Q: A phenylalanine sits on a strand at this site in an archaeal DUF6782 domain-containing protein, the target of a nanobody design.

The target sequence: MNSKERLKLSWKITNHINKKFCKNRLIIDKILFFNSIRKSKGCGVVHGFYDSNSKMIGIKNDISLIEQIETLCHELTHAYQHQIEKNNKLVHNKVGNKIFSKFMKSTEDILKISLSR

The starting nanobody: QVQLQESGGGLVQPGGSLRLSCAASGSTFGPVIMGWYRQDPGKGRELVALIFDDFQTHYAGSVKGRFTISRDNAKNTVYLEMSSLKPEDTAVYYCNAPEPENKYDFPDFWGQGTQVTVSS

The predicted pose of the binder on its target:
């Protein structure tokens, strides 16, 4: 799957999640793929980000498609927490894990795949 | 802890040029994203430009073609070359360089800002 196809897929997932769970209130200004080897010893390799200031999502280029889809669902969870729940501190907690699981399951359904998450 | 120091602001006439710099200290592996935001009086901060450690760039439409962002990964320093400056570019310019705490969480760090004034 080339980069243009991965971007189109990423927007398909994003628009689906926005419609189904966010009443189309989620704003994502850009989705891009990056080649960073950014890490610290405690963090491992960065897979993605959601930047609340620019409302951009970045996804690491050189990971598997399944990992990229999982990463996108994680970053959409952060966007949801920031924009819908009005939480400026992005955290992985019991509520966030439930949101992520819903996004993953719904994504599996529209793509007819198993993400094993 | 990451600390950001902006420099290069000042007073310039319309059509002039300035170069802003921002060095990130206290980062072991360097920020993935570095960028410039600006704040007009009475408004929130707006994006001016972003640059990734792979040198991909993103510009606000109002500055595209006039501003150039660049970075030195060895020095963890971001630059903003501003040309064809207009009075509308007058603002406090803030450097931003999120530092990852884990594979998904990037706490923000901001500089103190540097004033750019474009006026005759």

Numbering is sequential along each chain, without an antibody scheme. What kind of evidence do we have?

A: Every structure and binding effect here is a computational prediction, not a measurement. Each variant is compared with the parent sequence, the best design so far, and only improvements carry forward.

Q: What does N102→R do in the binder's CDR3?

A: Predicted binding is weaker. Asparagine only grazes target C43, and the arginine variant cannot be placed reliably, so contacts offer no explanation.

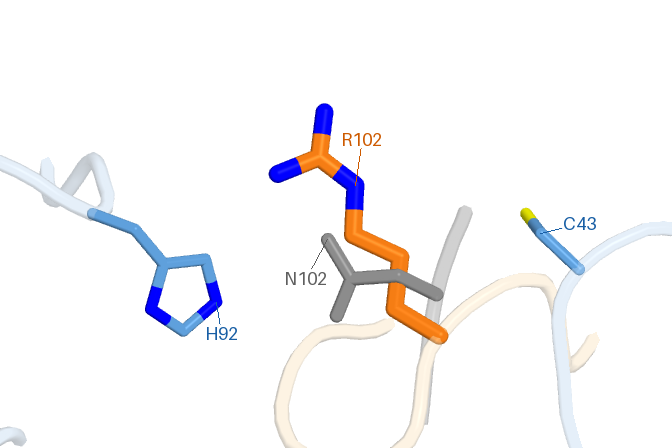
N102→R near target C43 and H92, with the old side chain gray, the new one orange and target residues blue. Only one of the repeated predictions is pictured each time, with dashes for its possible hydrogen bonds; the text follows the consensus of the predictions, so the two can differ.

Q: And E99→Y + D108→Y, also in CDR3?

A: The calculation is essentially indifferent, so neither stays. Position 99 makes no lasting contact either way. Y108 trades a hydrogen bond to target N53 for one to the target Y50 backbone, and removes a negative charge beside target D51. Binder D54 loses a hydrogen bond, perhaps offsetting any gain.

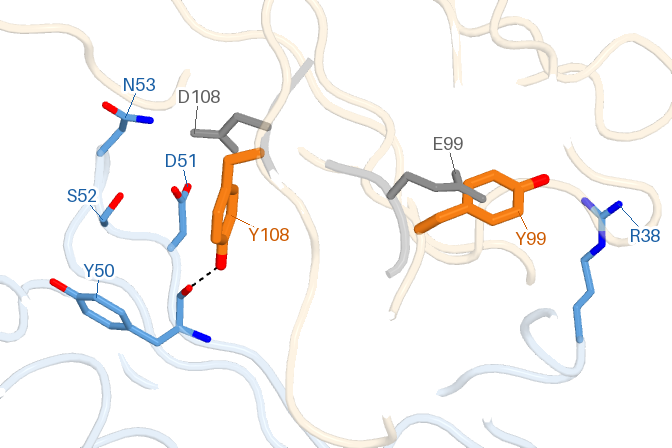
E99→Y + D108→Y with target Y50, D51 and N53.

Q: What about V32→Q in CDR1 + D53→Q in CDR2?

A: The pair is computed to be unfavorable. In the parent sequence, V32 brushes target F34, S36 and R38, while D53 hydrogen-bonds to that serine. The variant's placement is uncertain, and neither replacement can be singled out.

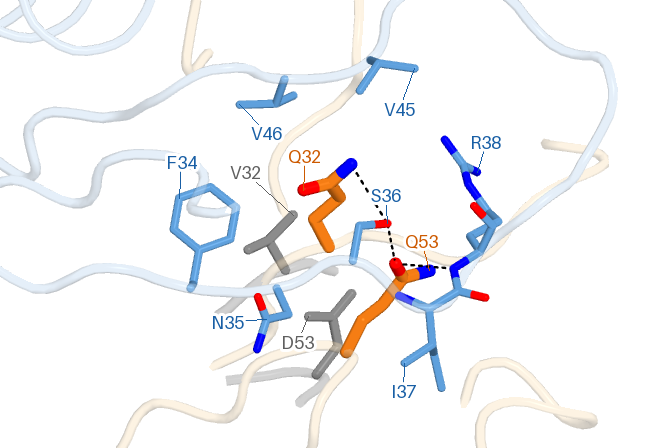
V32→Q + D53→Q beside target F34, S36 and R38.

Q: How does E101→R + K103→P fare in CDR3?

A: The calculation disfavors it. Binder E101 skims target C43, and K103 rests against target H47. Proline removes a backbone hydrogen-bond donor and might distort the loop, but no dependable structure confirms this.

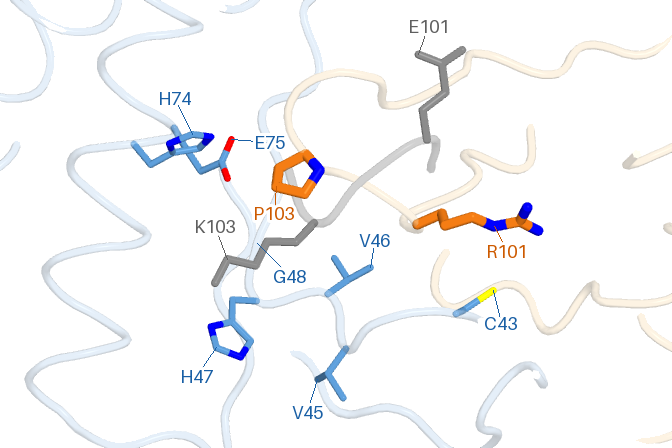
E101→R + K103→P near target C43, V46 and H47.

Q: And G30→S in CDR1 + D105→S in CDR3?

A: Predicted binding weakens. The original contacts are light: G30 with target R38, and D105 with target H78, L90 and H92. With no clear binding arrangement for the variant, the cause remains open.

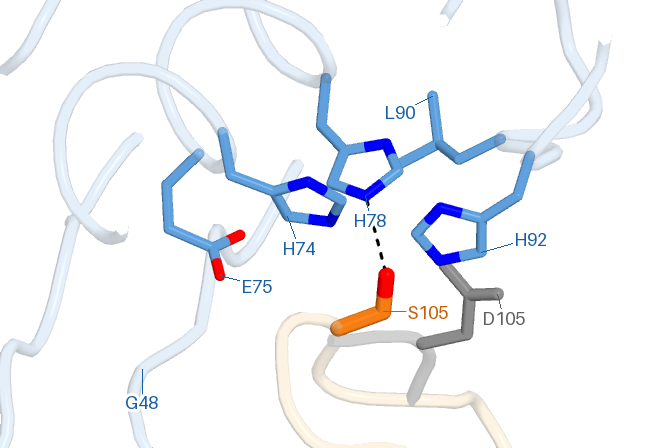
D105→S with target H78, L90 and H92.

Q: What happens with H58→V in CDR2 + P98→R in CDR3?

A: The modelled interface improves, and both carry forward. Where proline has no stable contact, R98 forms a salt bridge with target D51. Position 58 shifts from target M56 to K30, and binder L47 reaches target S54, although binder D54 and D108 lose hydrogen bonds. Charge pairing plausibly helps, but the replacements are not separated.

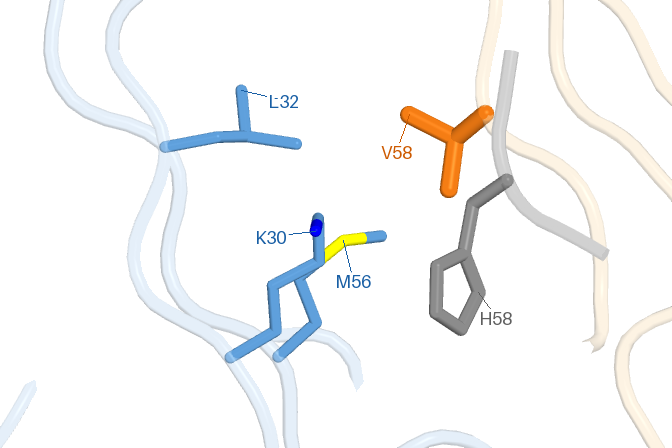
H58→V near target K30, L32 and M56.

Q: What of F106→L in CDR3?

A: Predicted binding is stronger, so leucine stays. Both side chains lie against target V46 and F49, and leucine may fit that hydrophobic patch better. Elsewhere, binder D53 gains a salt bridge with target R38, while binder Y104 loses a hydrogen bond to target E70.

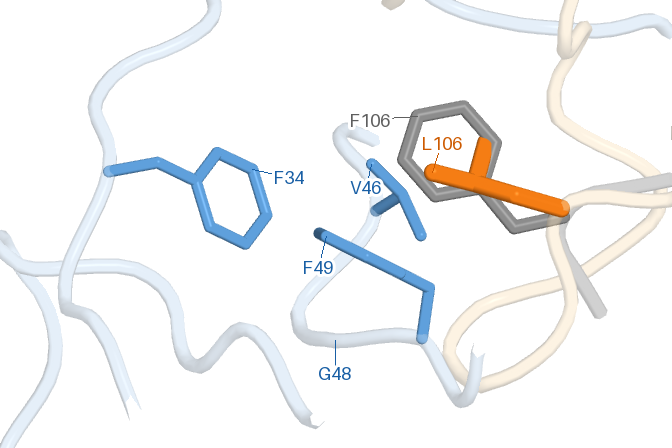
F106→L against target V46 and F49.

Q: And F29→G in CDR1 + L106→I?

A: The modelled interface deteriorates. Isoleucine keeps leucine's partners, but glycine gives up packing against target K39 and S40 and a backbone hydrogen bond to target R38. Binder D53's salt bridge also disappears. These losses suggest a cost from glycine without isolating it.

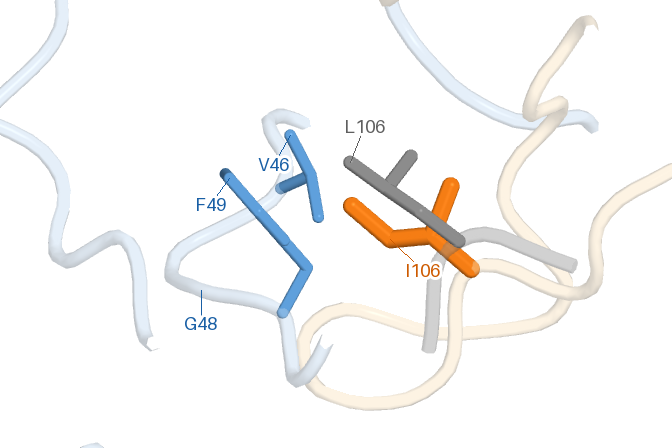
L106→I beside target V46, G48 and F49.

Q: How about P31→R in CDR1 + L50→E in CDR2?

A: Predicted binding is far weaker. The P31 backbone hydrogen-bonds to target R38, and L50 lightly meets target M56. Arginine near another arginine, or a carboxylate near methionine, could be costly, though the variant has no trustworthy pose.

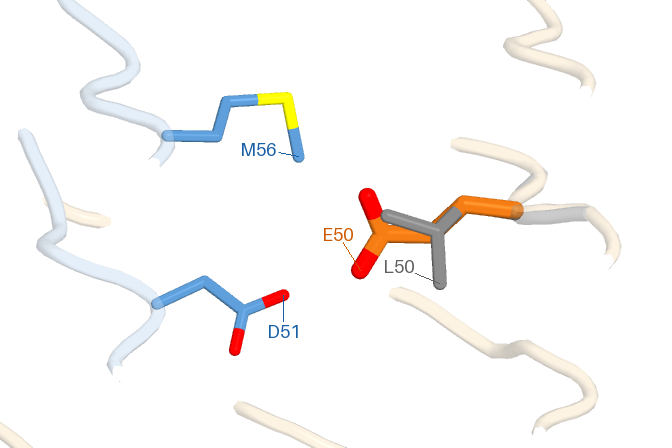
L50→E laid onto the parent sequence's pose, with target D51 and M56.

Q: What does G30→S + D54→T do across CDR1 and CDR2?

A: It is favored by the calculation, and both join the parent sequence. T54 keeps aspartate's contact with target N35, adds a hydrogen bond to its backbone and reaches target S36. S30 loses glycine's backbone bond to target R38 and just grazes target K39. Small, polar threonine may suit this loop, but credit belongs to the pair.

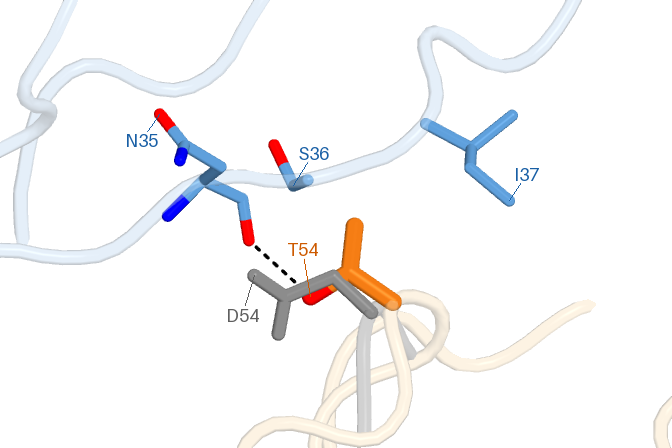
D54→T alongside target N35, S36 and I37.

Q: And Q56→E in CDR2 + K103→R in CDR3?

A: This variant is computed to be unfavorable. E56 loses glutamine's hydrogen bond to the target F33 backbone and most contact with target F34. R103 preserves lysine's backbone bonds with target H47 and G48.

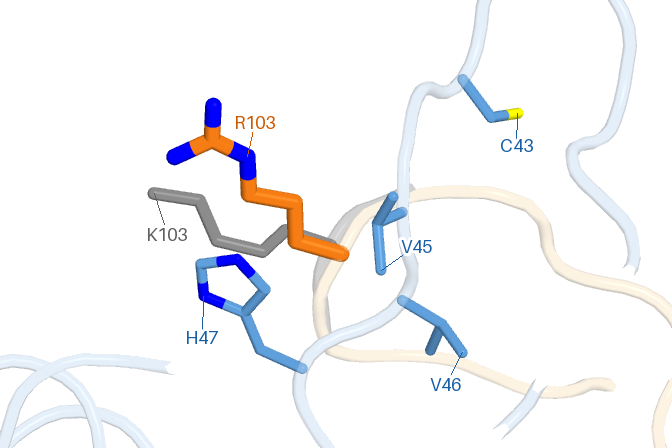
K103→R near target V45, V46 and H47.

Q: What about K103→R alone?

A: Predicted binding is about unchanged, so lysine stays. The backbone bonds and packing against target H47 persist. This implicates Q56→E in the previous variant, perhaps because glutamate lacks glutamine's side-chain hydrogen-bond donor.

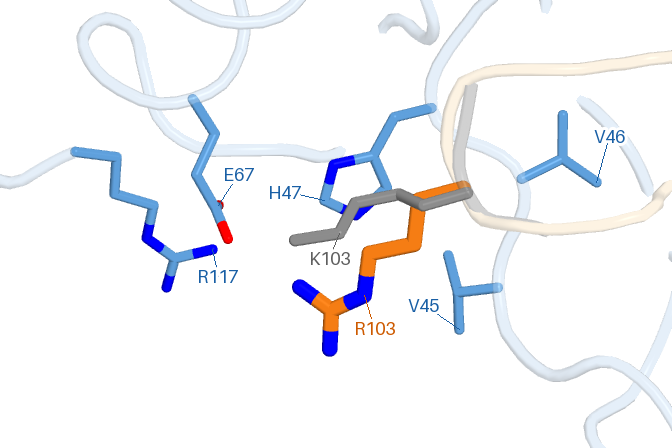
K103→R with target H47, E67 and R117.

Q: How does R98→N + K103→Y fare?

A: The calculation strongly disfavors it. Asparagine cannot reproduce the salt bridge to target D51. Whether tyrosine keeps the backbone pairing with target H47 and G48 is unknown, since the variant has no reliable placement.

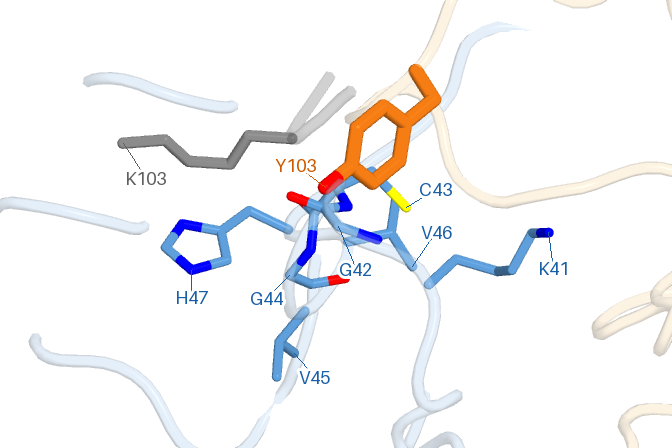
K103→Y laid onto the parent sequence's pose, near target C43, V45 and H47.

Q: And T54→Y + L106→Y?

A: The modelled interface deteriorates sharply. Y54 contacts target N35, S36 and I37 but loses threonine's hydrogen bond. Y106 retains target V46 and F49 and adds target G48. Extra bulk, or a hydroxyl at the hydrophobic patch, may outweigh the broader contact.

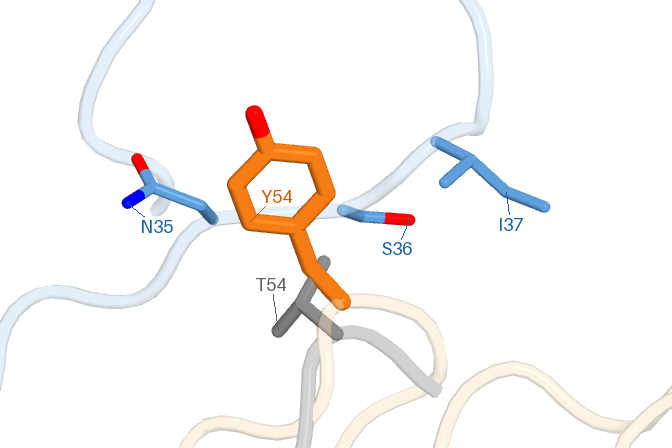
T54→Y beside target N35, S36 and I37.

Q: What follows from F52→R in CDR2 + Y104→M in CDR3?

A: Much weaker predicted binding. F52 covers hydrophobic target L32, F34 and F49, while Y104 leans on helical target T71 and H74. The new contacts are unresolved, but losing both rings and bringing charge to a nonpolar surface are plausible costs.

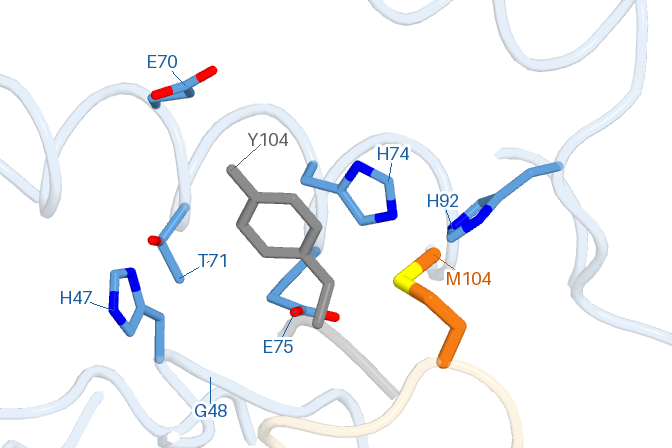
Y104→M laid onto the parent sequence's pose, with target T71 and H74.

Q: What does P31→A do in CDR1?

A: It is computed to be roughly neutral, and proline stays. In this background, neither residue holds a persistent contact with the target.

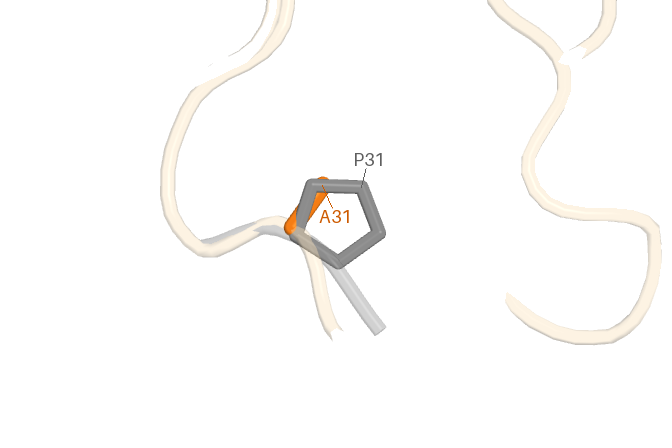
P31→A, with no target residue close enough to draw.

Q: And P31→I?

A: The modelled interface improves, and isoleucine is kept. The backbones of binder I31 and F29 gain hydrogen bonds to target R38, and binder D53 regains one to target S36. Since alanine does not do this, removing proline seems insufficient; the larger, branched side chain may help position the loop.

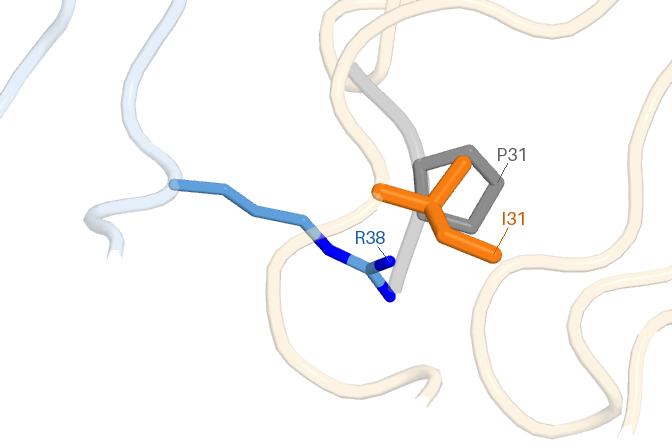
P31→I next to target R38.

Q: What about R98→F + D105→S in CDR3?

A: Predicted binding is weaker, so neither is kept. F98 still rests against target D51 but cannot form arginine's salt bridge. S105 removes a negative charge near target E75, yet gives up aspartate's hydrogen bonds to target H78 and H92. Binder F29 and I31 also lose their backbone bonds to target R38. The lost polar contacts probably outweigh the relief of repulsion, though neither replacement is isolated.

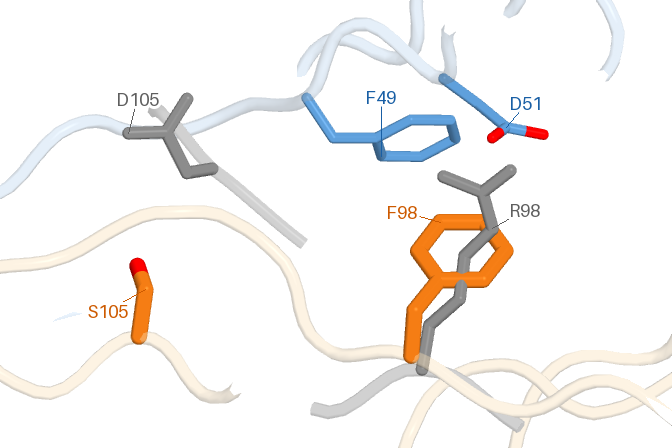
R98→F + D105→S near target F49 and D51, with the parent binder laid onto the variant's pose.

Q: Which design comes out best overall?

A: The one carrying G30→S + P31→I + D54→T + H58→V + P98→R + F106→L. Its predicted binding is far stronger than the starting design's, and its interface is modelled with confidence.

Its sequence: QVQLQESGGGLVQPGGSLRLSCAASGSTFSIVIMGWYRQDPGKGRELVALIFDTFQTVYAGSVKGRFTISRDNAKNTVYLEMSSLKPEDTAVYYCNAREPENKYDLPDFWGQGTQVTVSS

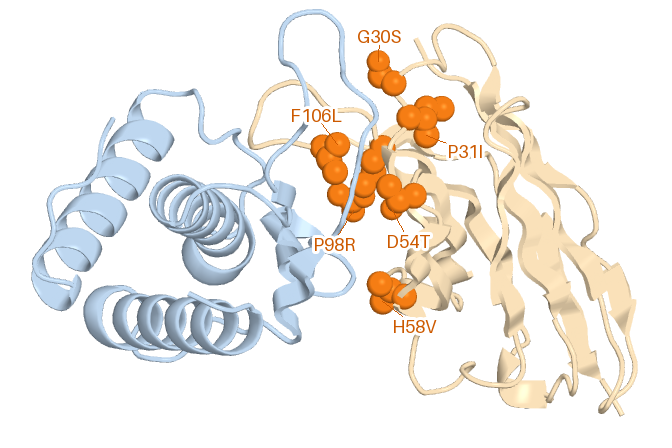
The whole final complex, with the target pale blue, the binder pale orange and side chains that differ from the start as orange spheres.

Q: What does this target want from a binder?

A: The predictions favor hydrophobic cover around target F49, supplied by binder I33, F52 and L106, with leucine preferred over phenylalanine at 106. They also appear to favor a positive binder R98 opposite target D51, although that position only changes alongside others.

Along target F33 to R38, the favored design offers hydrogen bonds from acidic D53, small polar T54, the neutral amide Q56, and the backbones of F29 and I31. In CDR3, position 103 pairs its backbone with target H47 and accepts lysine or arginine. Aromatic binder Y104 meets the target helix, and binder D105 hydrogen-bonds to target H78 and H92.

The calculation disfavors arginine at binder 102 and, by inference, glutamate at 56. It also disfavors variants that put charge at 50 or 52, glycine at 29, proline at 103, serine at 105, or tyrosines at 54 and 106, though these cautions all rest on paired replacements.